The target was the methylated-DNA-[protein]-cysteine S-methyltransferase DNA binding domain-containing protein from bacteria.

Target sequence: MRFRRAVWALVRGIPAGRVVTYGQIAALLGHERAARAVGQAMKRCPSGVPWHRVVNARGGISRRANVGNMLTQRILLQQEGVRVRGGIAALSRHRWDGPRGSRLPRRTPRCASD

Starting minibinder sequence: MSEKDREIIEEQVEKIRRHLKRYYSERGRSEEFIRVEREIYEAGRNKGAFLGFLKALYESTKSEELRRILLEGIERLEANN

Co-folded model of the target and the binder:
Amino acid sequence: MRFRRAVWALVRGIPAGRVVTYGQIAALLGHERAARAVGQAMKRCPSGVPWHRVVNARGGISRRANVGNMLTQRILLQQEGVRVRGGIAALSRHRWDGPRGSRLPRRTPRCASD
Amino acid sequence: MSEKDREIIEEQVEKIRRHLKRYYSERGRSEEFIRVEREIYEAGRNKGAFLGFLKALYESTKSEELRRILLEGIERLEANN
Repeated sequence: MRFRRAVWALVRGIPAGRVVTYGQIAALLGHERAARAVGQAMKRCPSGVPWHRVVNARGGISRRANVGNMLTQRILLQQEGVRVRGGIAALSRHRWDGPRGSRLPRRTPRCASD
Repeated sequence: MSEKDREIIEEQVEKIRRHLKRYYSERGRSEEFIRVEREIYEAGRNKGAFLGFLKALYESTKSEELRRILLEGIERLEANN
């Protein structure tokens, strides 16, 4: 699945101590409104992908999924120096701007294959 | 949850708590551990939730010592089904 692989590749590039939001990932991939699809791709993350560095729009650790995943995400982020207060990672301090900084999303090519 | 499961969980919670307490303390982040400690005990109230926590952290942590502790817990709890 091409989209899921693109999501995972982008997430692999997030440095330790930095976080990104689901919406930010979608925008960086040229699919501004695909945050939900990013979330679905993250549920199927392969081993070794730093899934814990992905947070919601407010910096929130996922409350709903698995209680064990919530606690794990908190521990992993804090081990990387990320400040997490009340389940919220401090985006102002820890947001990663993407591979090449604050850039507009790549223009999506008009490809006939889908 | 069986009484044996509860005993296993209590032992594993203590091993994990001690390891993580040391980790946070060595980095000057003991205040952050207070919440983590409480959440570990809360996860331990339910076998399924606790197994989920053990497995998720085991797959993601880079600490060899912690991974060993987590695997022990996973194996003990799964052997008791």

All structures and binding outcomes here were computed, and none has been checked by experiment.

## Trial 1: L20S

Placed in the starting design, the first incumbent, L20S was predicted to be strongly unfavorable to binding. Leu20, in the binder's first helix, had rested against target Ile75. With serine there, the binder could not be placed reliably on the target. A small polar side chain probably could not replace leucine's cover of this hydrophobic surface. The starting design was kept.

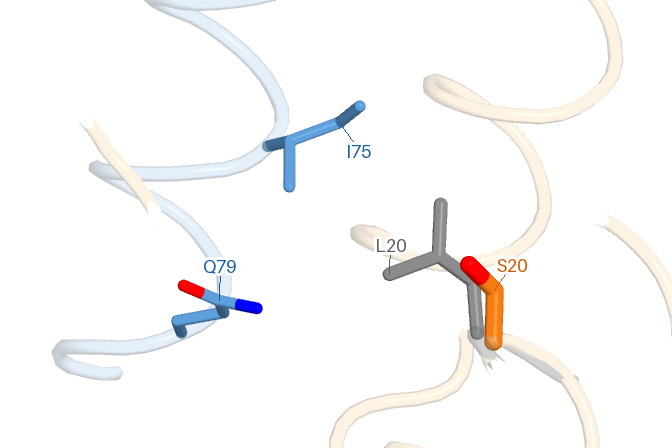
L20S laid onto the earlier pose near target Ile75 and Gln79, with the old side chain gray, the new one orange and target residues blue. Each close-up shows one of several predicted models, with close polar atoms joined by dashes; the discussion ignores those that don't recur across predictions.

## Trial 2: E31K, E39P, A56L, L57E

The predicted binding outlook for E31K, E39P, A56L and L57E together was negative. Binder Glu31 had made no steady contact, but Glu39 had touched target Leu71 and formed a salt bridge with Arg74. In the third helix, Ala56 had met target Thr72, and Leu57 had covered target Thr72, Ile75 and Leu76. The variant gave no dependable pose. Proline may have disrupted the second helix, or glutamate may have put charge against nonpolar residues, but neither was tested alone. All four were dropped.

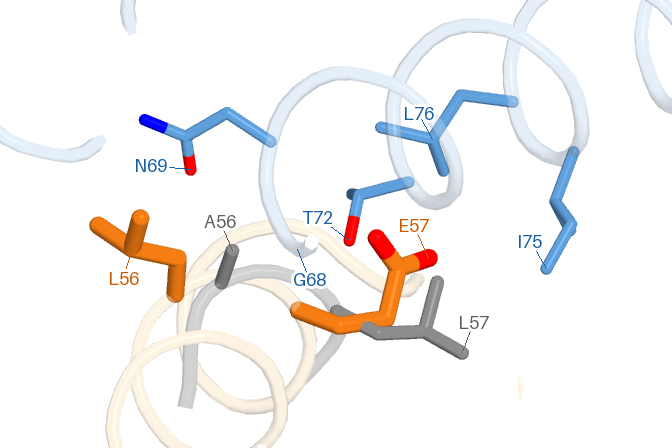
L57E and A56L overlaid on the earlier pose, with target Thr72, Ile75 and Leu76.

## Trial 3: S60H

The complex bearing S60H was predicted to be far tighter than the incumbent's. Ser60, in the third helix, had hydrogen-bonded to target Trp51 and touched Leu76. Histidine kept both interactions and also reached target Gly48 and His52. Its ring probably filled space that serine left open while still offering a polar partner. Binder Ile40 also gained contact with target Leu71, and binder Glu59 met target Ser47 and hydrogen-bonded to the backbone of Gly48. This variant became the incumbent.

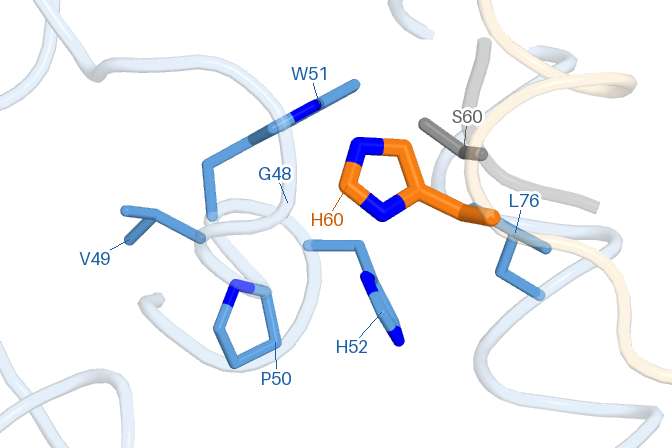
S60H among target Gly48, Trp51, His52 and Leu76.

## Trial 4: Y23W

In the model, Y23W seemed favorable to binding. Tyr23, in the first helix, had lain against target Gln79 and hydrogen-bonded to its backbone. Tryptophan gave up that bond but kept the packing. The broader ring may have covered the glutamine well enough to outweigh the loss, since a hydrogen bond that competes with water often contributes little. Y23W was carried forward.

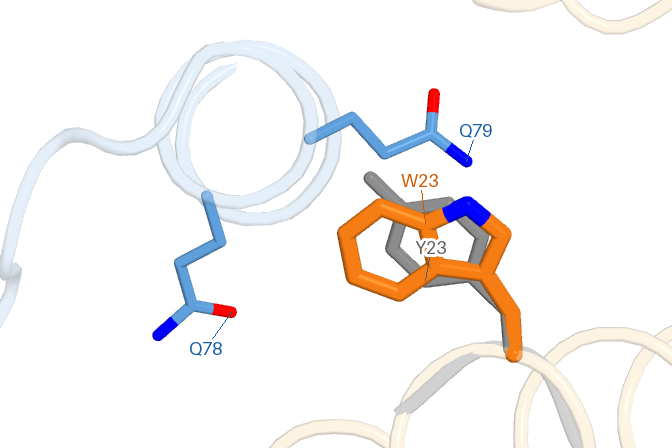
Y23W beside target Gln78 and Gln79.

## Trial 5: A49I

For A49I, the computed binding outlook was positive. Ala49, in the third helix, had only grazed target Gly68, whereas isoleucine settled against target Asn66. The longer, branched side chain apparently spanned a gap that a methyl group could not, showing that a nonpolar residue can pack usefully against a polar one. Ile49 joined the incumbent.

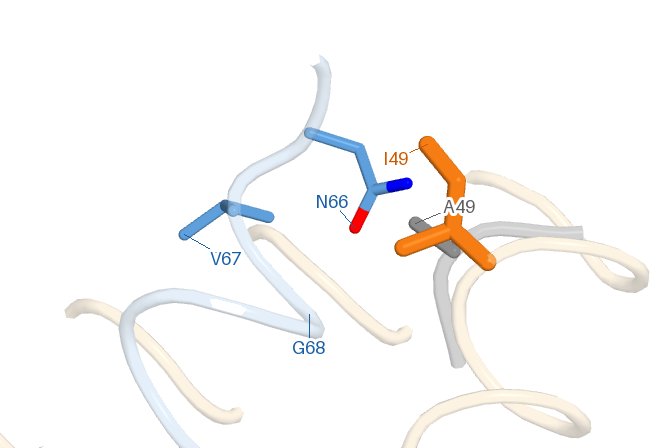
A49I with target Asn66, Val67 and Gly68.

## Trial 6: A43L

With A43L, the modelled complex was looser than the incumbent's. Ala43, in the second helix, had lightly brushed target Val67 and Leu71. Leucine pressed against both and against Gly68, while binder Val36 and Leu57 gained contact with target Leu71 and Thr72, respectively. However, binder Glu39 lost target Val67 and its salt bridge to Arg74, and binder Ile40 lost target Leu71. The added bulk seems to have displaced more useful neighbors, so Ala43 stayed.

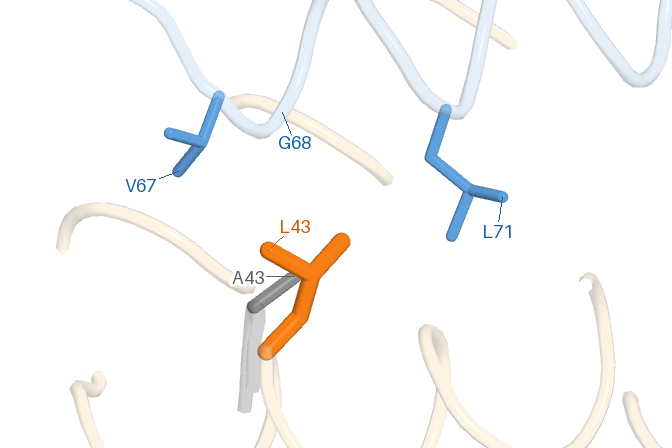
A43L facing target Val67, Gly68 and Leu71.

## Trial 7: Y24R, E32R, E42A, A56T

Together, Y24R, E32R, E42A and A56T appeared highly unfavorable to predicted binding. Binder Tyr24 and Glu32 had both hydrogen-bonded to target Gln78, while binder Glu42 and Ala56 had touched target Val67 and Thr72, respectively. No trustworthy pose emerged. The arginines may have upset the bonding around Gln78 and brought positive charge near target Arg74, although the blame could not be assigned to any one substitution. The incumbent stood.

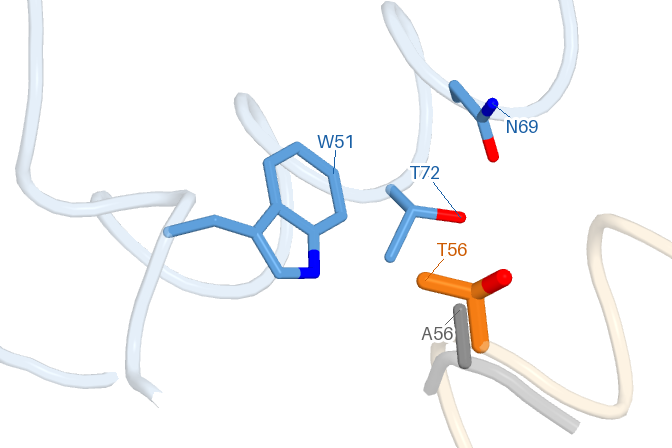
A56T with target Trp51, Asn69 and Thr72.

## Trial 8: I49W

The binding outlook for I49W was computed to be negative. Where binder Ile49 had packed against target Asn66, tryptophan only skimmed Asn66, Val67 and Gly68. Binder Arg29 also lost its packing on target Gln78. A larger side chain thus made poorer contact, perhaps because the rigid, flat ring could not sit where a compact aliphatic group had. Ile49 was retained.

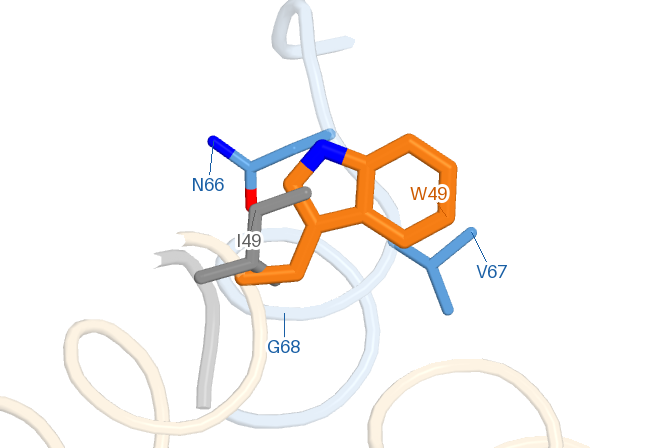
I49W alongside target Asn66, Val67 and Gly68.

## Trial 9: E42N

The binder bearing E42N was expected to form a looser complex. Glu42, in the second helix, had leaned on target Val67, but asparagine found no lasting partner. Binder Glu39 lost Val67 too, though binder Leu57 gained target Thr72. Glutamate can pack through its methylene groups, and uncovering the valine was a plausible cost, as was the loss of negative charge. The substitution was not kept.

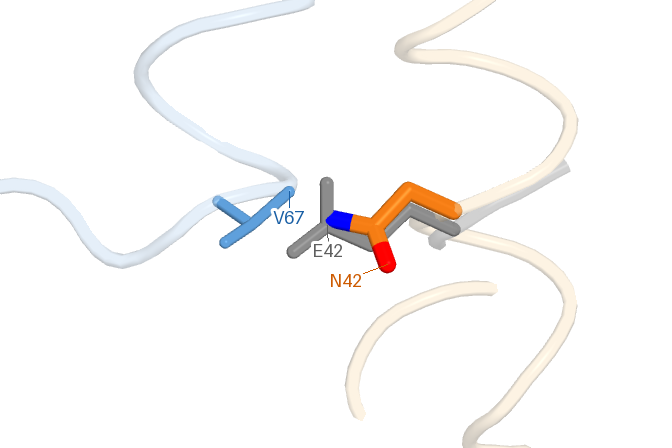
E42N near target Val67.

## Trial 10: A56T

On its own, A56T seemed unfavorable to modelled binding. In the third helix, threonine preserved alanine's contact with target Thr72 and added Trp51, so the local contacts did not explain the decline. Binder Arg29 did come close to the like-charged target Arg83, and β-branched residues suit helices less well than alanine does. Either may have contributed. The incumbent was unchanged.

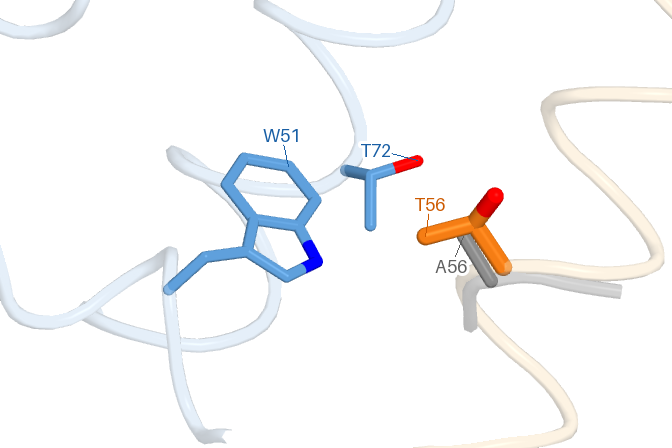
A56T beside target Trp51 and Thr72.

## Trial 11: I40L, E59K, H60N, S63D

For I40L, E59K, H60N and S63D combined, the predicted outlook was neutral. Binder Leu40 met target Leu71 as isoleucine had. Binder Lys59 lost glutamate's hydrogen bonds to target Ser47 and Gly48, and binder Asn60 kept target Leu76 but let go of Gly48 and His52. In the binder's loop, Asp63 turned a glancing contact with target Gln79 into a hydrogen bond. Gains and losses may have cancelled, and the set was not adopted.

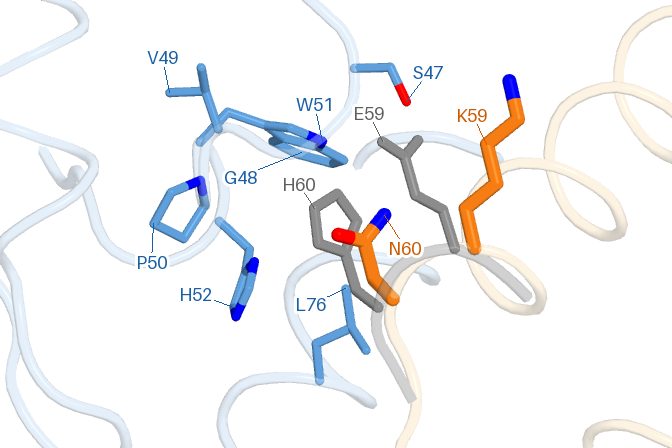
H60N and E59K with target Ser47, Gly48, His52 and Leu76.

## Trial 12: W23H, R35I, E39W, H60L

The complex carrying W23H, R35I, E39W and H60L was predicted to be much looser. Binder Trp23 had covered target Gln79, and binder Arg35 had lain against target Arg74 despite their shared charge. Binder Glu39 had paired with that same arginine, and binder His60 had contacted target Gly48, His52 and Leu76. The new pose was too uncertain to interpret. Removing the salt bridge and the histidine ring together may have outweighed any relief from repulsion. The incumbent remained.

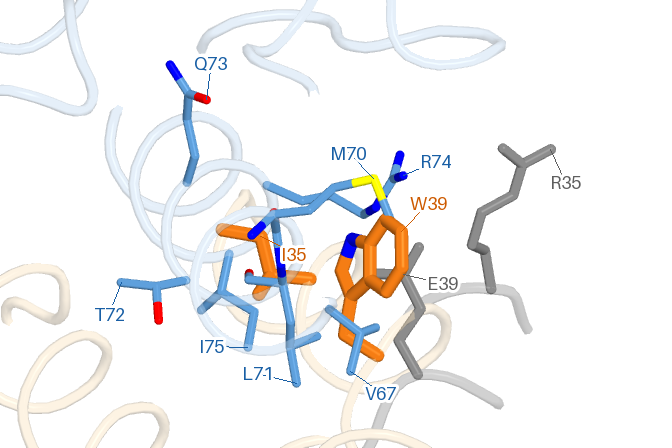
E39W and R35I superimposed on the earlier pose, with target Val67, Met70, Leu71 and Arg74.

## Trial 13: E32H, E39V, F53R, H60M

Introducing E32H, E39V, F53R and H60M looked strongly unfavorable to computed binding. Phe53, in the third helix, had spread across target Leu71, Thr72 and Ile75, a largely nonpolar patch where arginine would probably be costly to bury. The set also replaced the glutamates that bonded to target Gln78 and Arg74, along with binder His60. Without a credible pose or separate tests, these effects could not be untangled. None of the substitutions was retained.

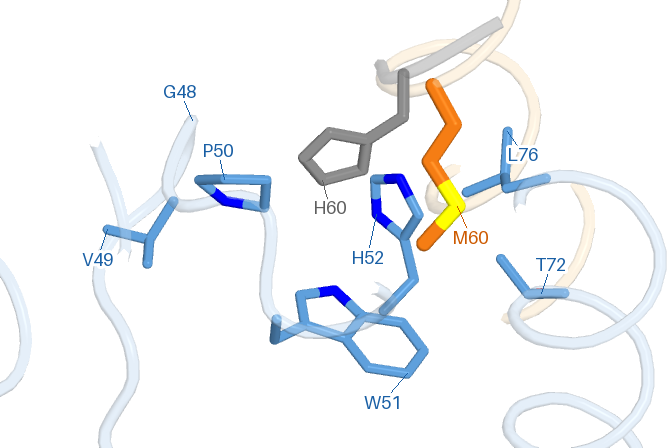
H60M laid onto the earlier pose, among target Gly48, Trp51, His52 and Leu76.

## Trial 14: I49V

The modelled binding outlook for I49V was neutral. Valine at binder position 49 lay against target Asn66 just as isoleucine had, so the extra carbon was apparently dispensable. With alanine and tryptophan both ranking below isoleucine, the position seemed to prefer a branched side chain of moderate size. The incumbent kept Ile49.

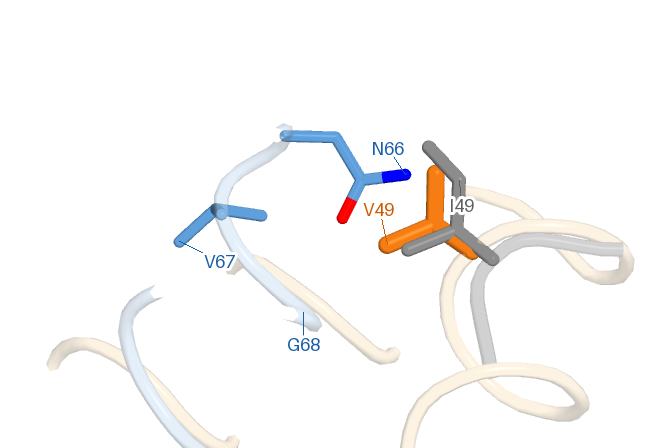
I49V next to target Asn66, Val67 and Gly68.

## Trial 15: R27N, I40L, A56K, S63D

With R27N, I40L, A56K and S63D, the complex was predicted to be tighter. Binder position 27 had no steady contact before or after, and position 40 stayed on target Leu71. Binder Lys56 exchanged alanine's contact with target Thr72 for packing and a hydrogen bond with Asn69, a reach that suits a long, flexible side chain. Binder Asp63 again hydrogen-bonded to target Gln79. Elsewhere, binder Val36 gained target Leu71, while binder Arg29 and Glu32 lost hydrogen bonds to target Gln78. The new polar contacts may have helped, but the credit belonged to the set, and all four entered the incumbent.

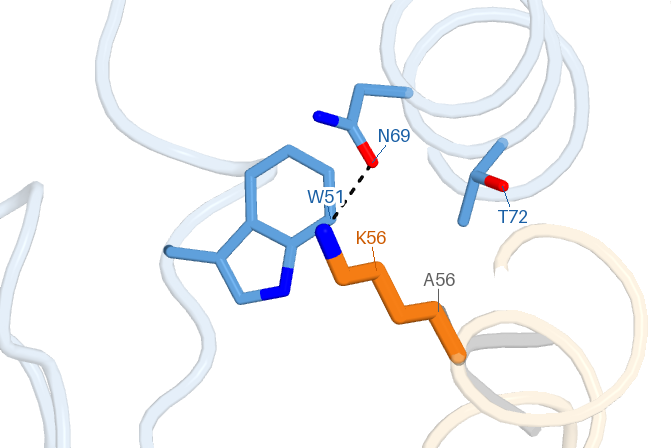
A56K with target Trp51, Asn69 and Thr72.

## Trial 16: Y24F, R29K, R35M, E42D

As a group, Y24F, R29K, R35M and E42D seemed inconsequential for predicted binding. Binder Phe24 still rested on target Gln78 but lacked the hydroxyl to bond with it. Binder Lys29 hydrogen-bonded to Gln78, whereas arginine had bonded to the backbone of target Val82. Binder Met35 touched target Arg74 without the repulsion, and binder Asp42 stayed on target Val67. Binder Trp23 gained target Gln78 as binder Phe53 lost target Gly68. These exchanges apparently balanced, and the incumbent stayed.

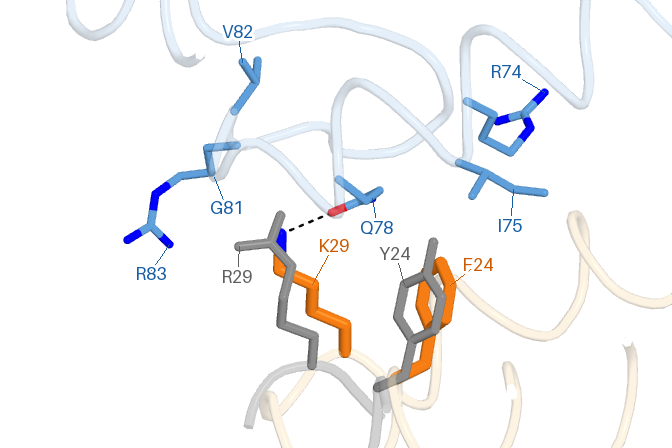
R29K and Y24F around target Gln78, Gly81, Val82 and Arg83.

## Trial 17: E39W

For E39W alone, the predicted binding outlook was strongly negative. Glu39, in the second helix, had packed against target Val67 and Leu71 while forming a salt bridge with Arg74. Tryptophan touched target Val67, Met70 and Arg74, but left Leu71 and offered no countercharge. Binder Glu32 took up a salt bridge with Arg74, yet binder Tyr24 lost its hydrogen bond to target Gln78, and binder Arg29 lost target Gln78 and Val82. The bulky ring probably disturbed the interface well beyond its own site, and Glu39 was kept.

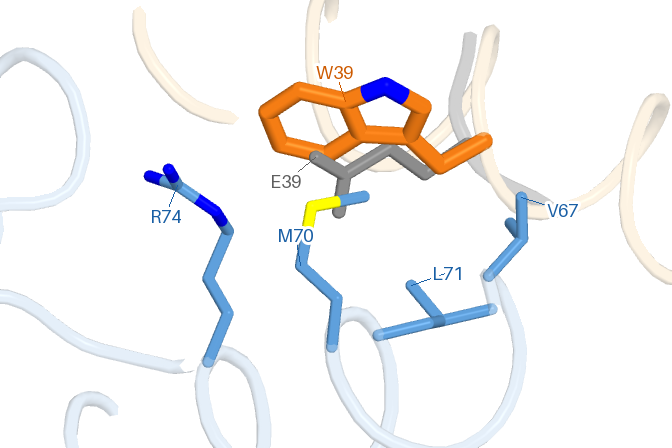
E39W with target Val67, Met70, Leu71 and Arg74.

## The best design and what the target favored

The best design overall came from trial 15 and carried Y23W, R27N, I40L, A49I, A56K, S60H and S63D. Its interface was modelled with confidence, and its predicted binding was far better than that of the starting design.

Final sequence: MSEKDREIIEEQVEKIRRHLKRWYSENGRSEEFIRVERELYEAGRNKGIFLGFLKKLYEHTKDEELRRILLEGIERLEANN

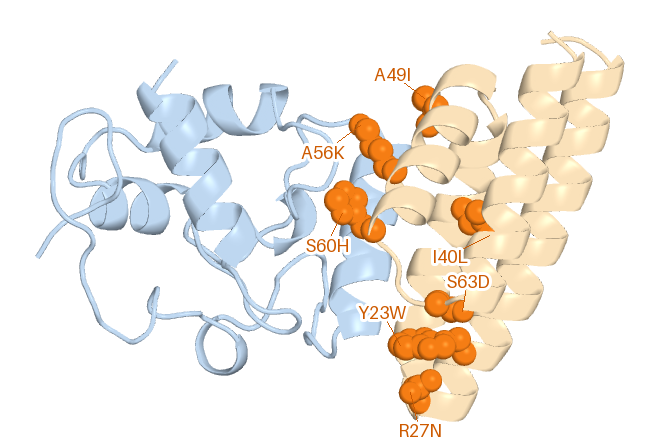
The whole final complex, with the target pale blue, the binder pale orange and side chains that differ from the start as orange spheres.

The predictions favored a hydrophobic center, with binder Leu20, Val36, Leu40, Phe53 and Leu57 covering target Leu71, Ile75 and Leu76. Around it, they favored glutamate at binder position 39 to pair with target Arg74, an acidic residue at 42 against target Val67, tryptophan at 23 over target Gln79, and isoleucine or valine at 49 against target Asn66. At binder position 60, beside target Trp51 and His52, histidine was much preferred to serine, though asparagine was tolerated within one combination. Hydrogen-bonding partners for target Asn69, Gln78 and Gln79 also featured in the best design, but their separate worth was not established.

The predictions argued against serine at binder position 20, added bulk at 43, tryptophan at 39 or 49, asparagine at 42 and threonine at 56. Charge at 53 or 57 and proline in the second helix were suspect too, though only tried in combinations. Larger side chains tended to be favored when they reached more of the target while leaving the hydrophobic center and the Glu39 salt bridge intact.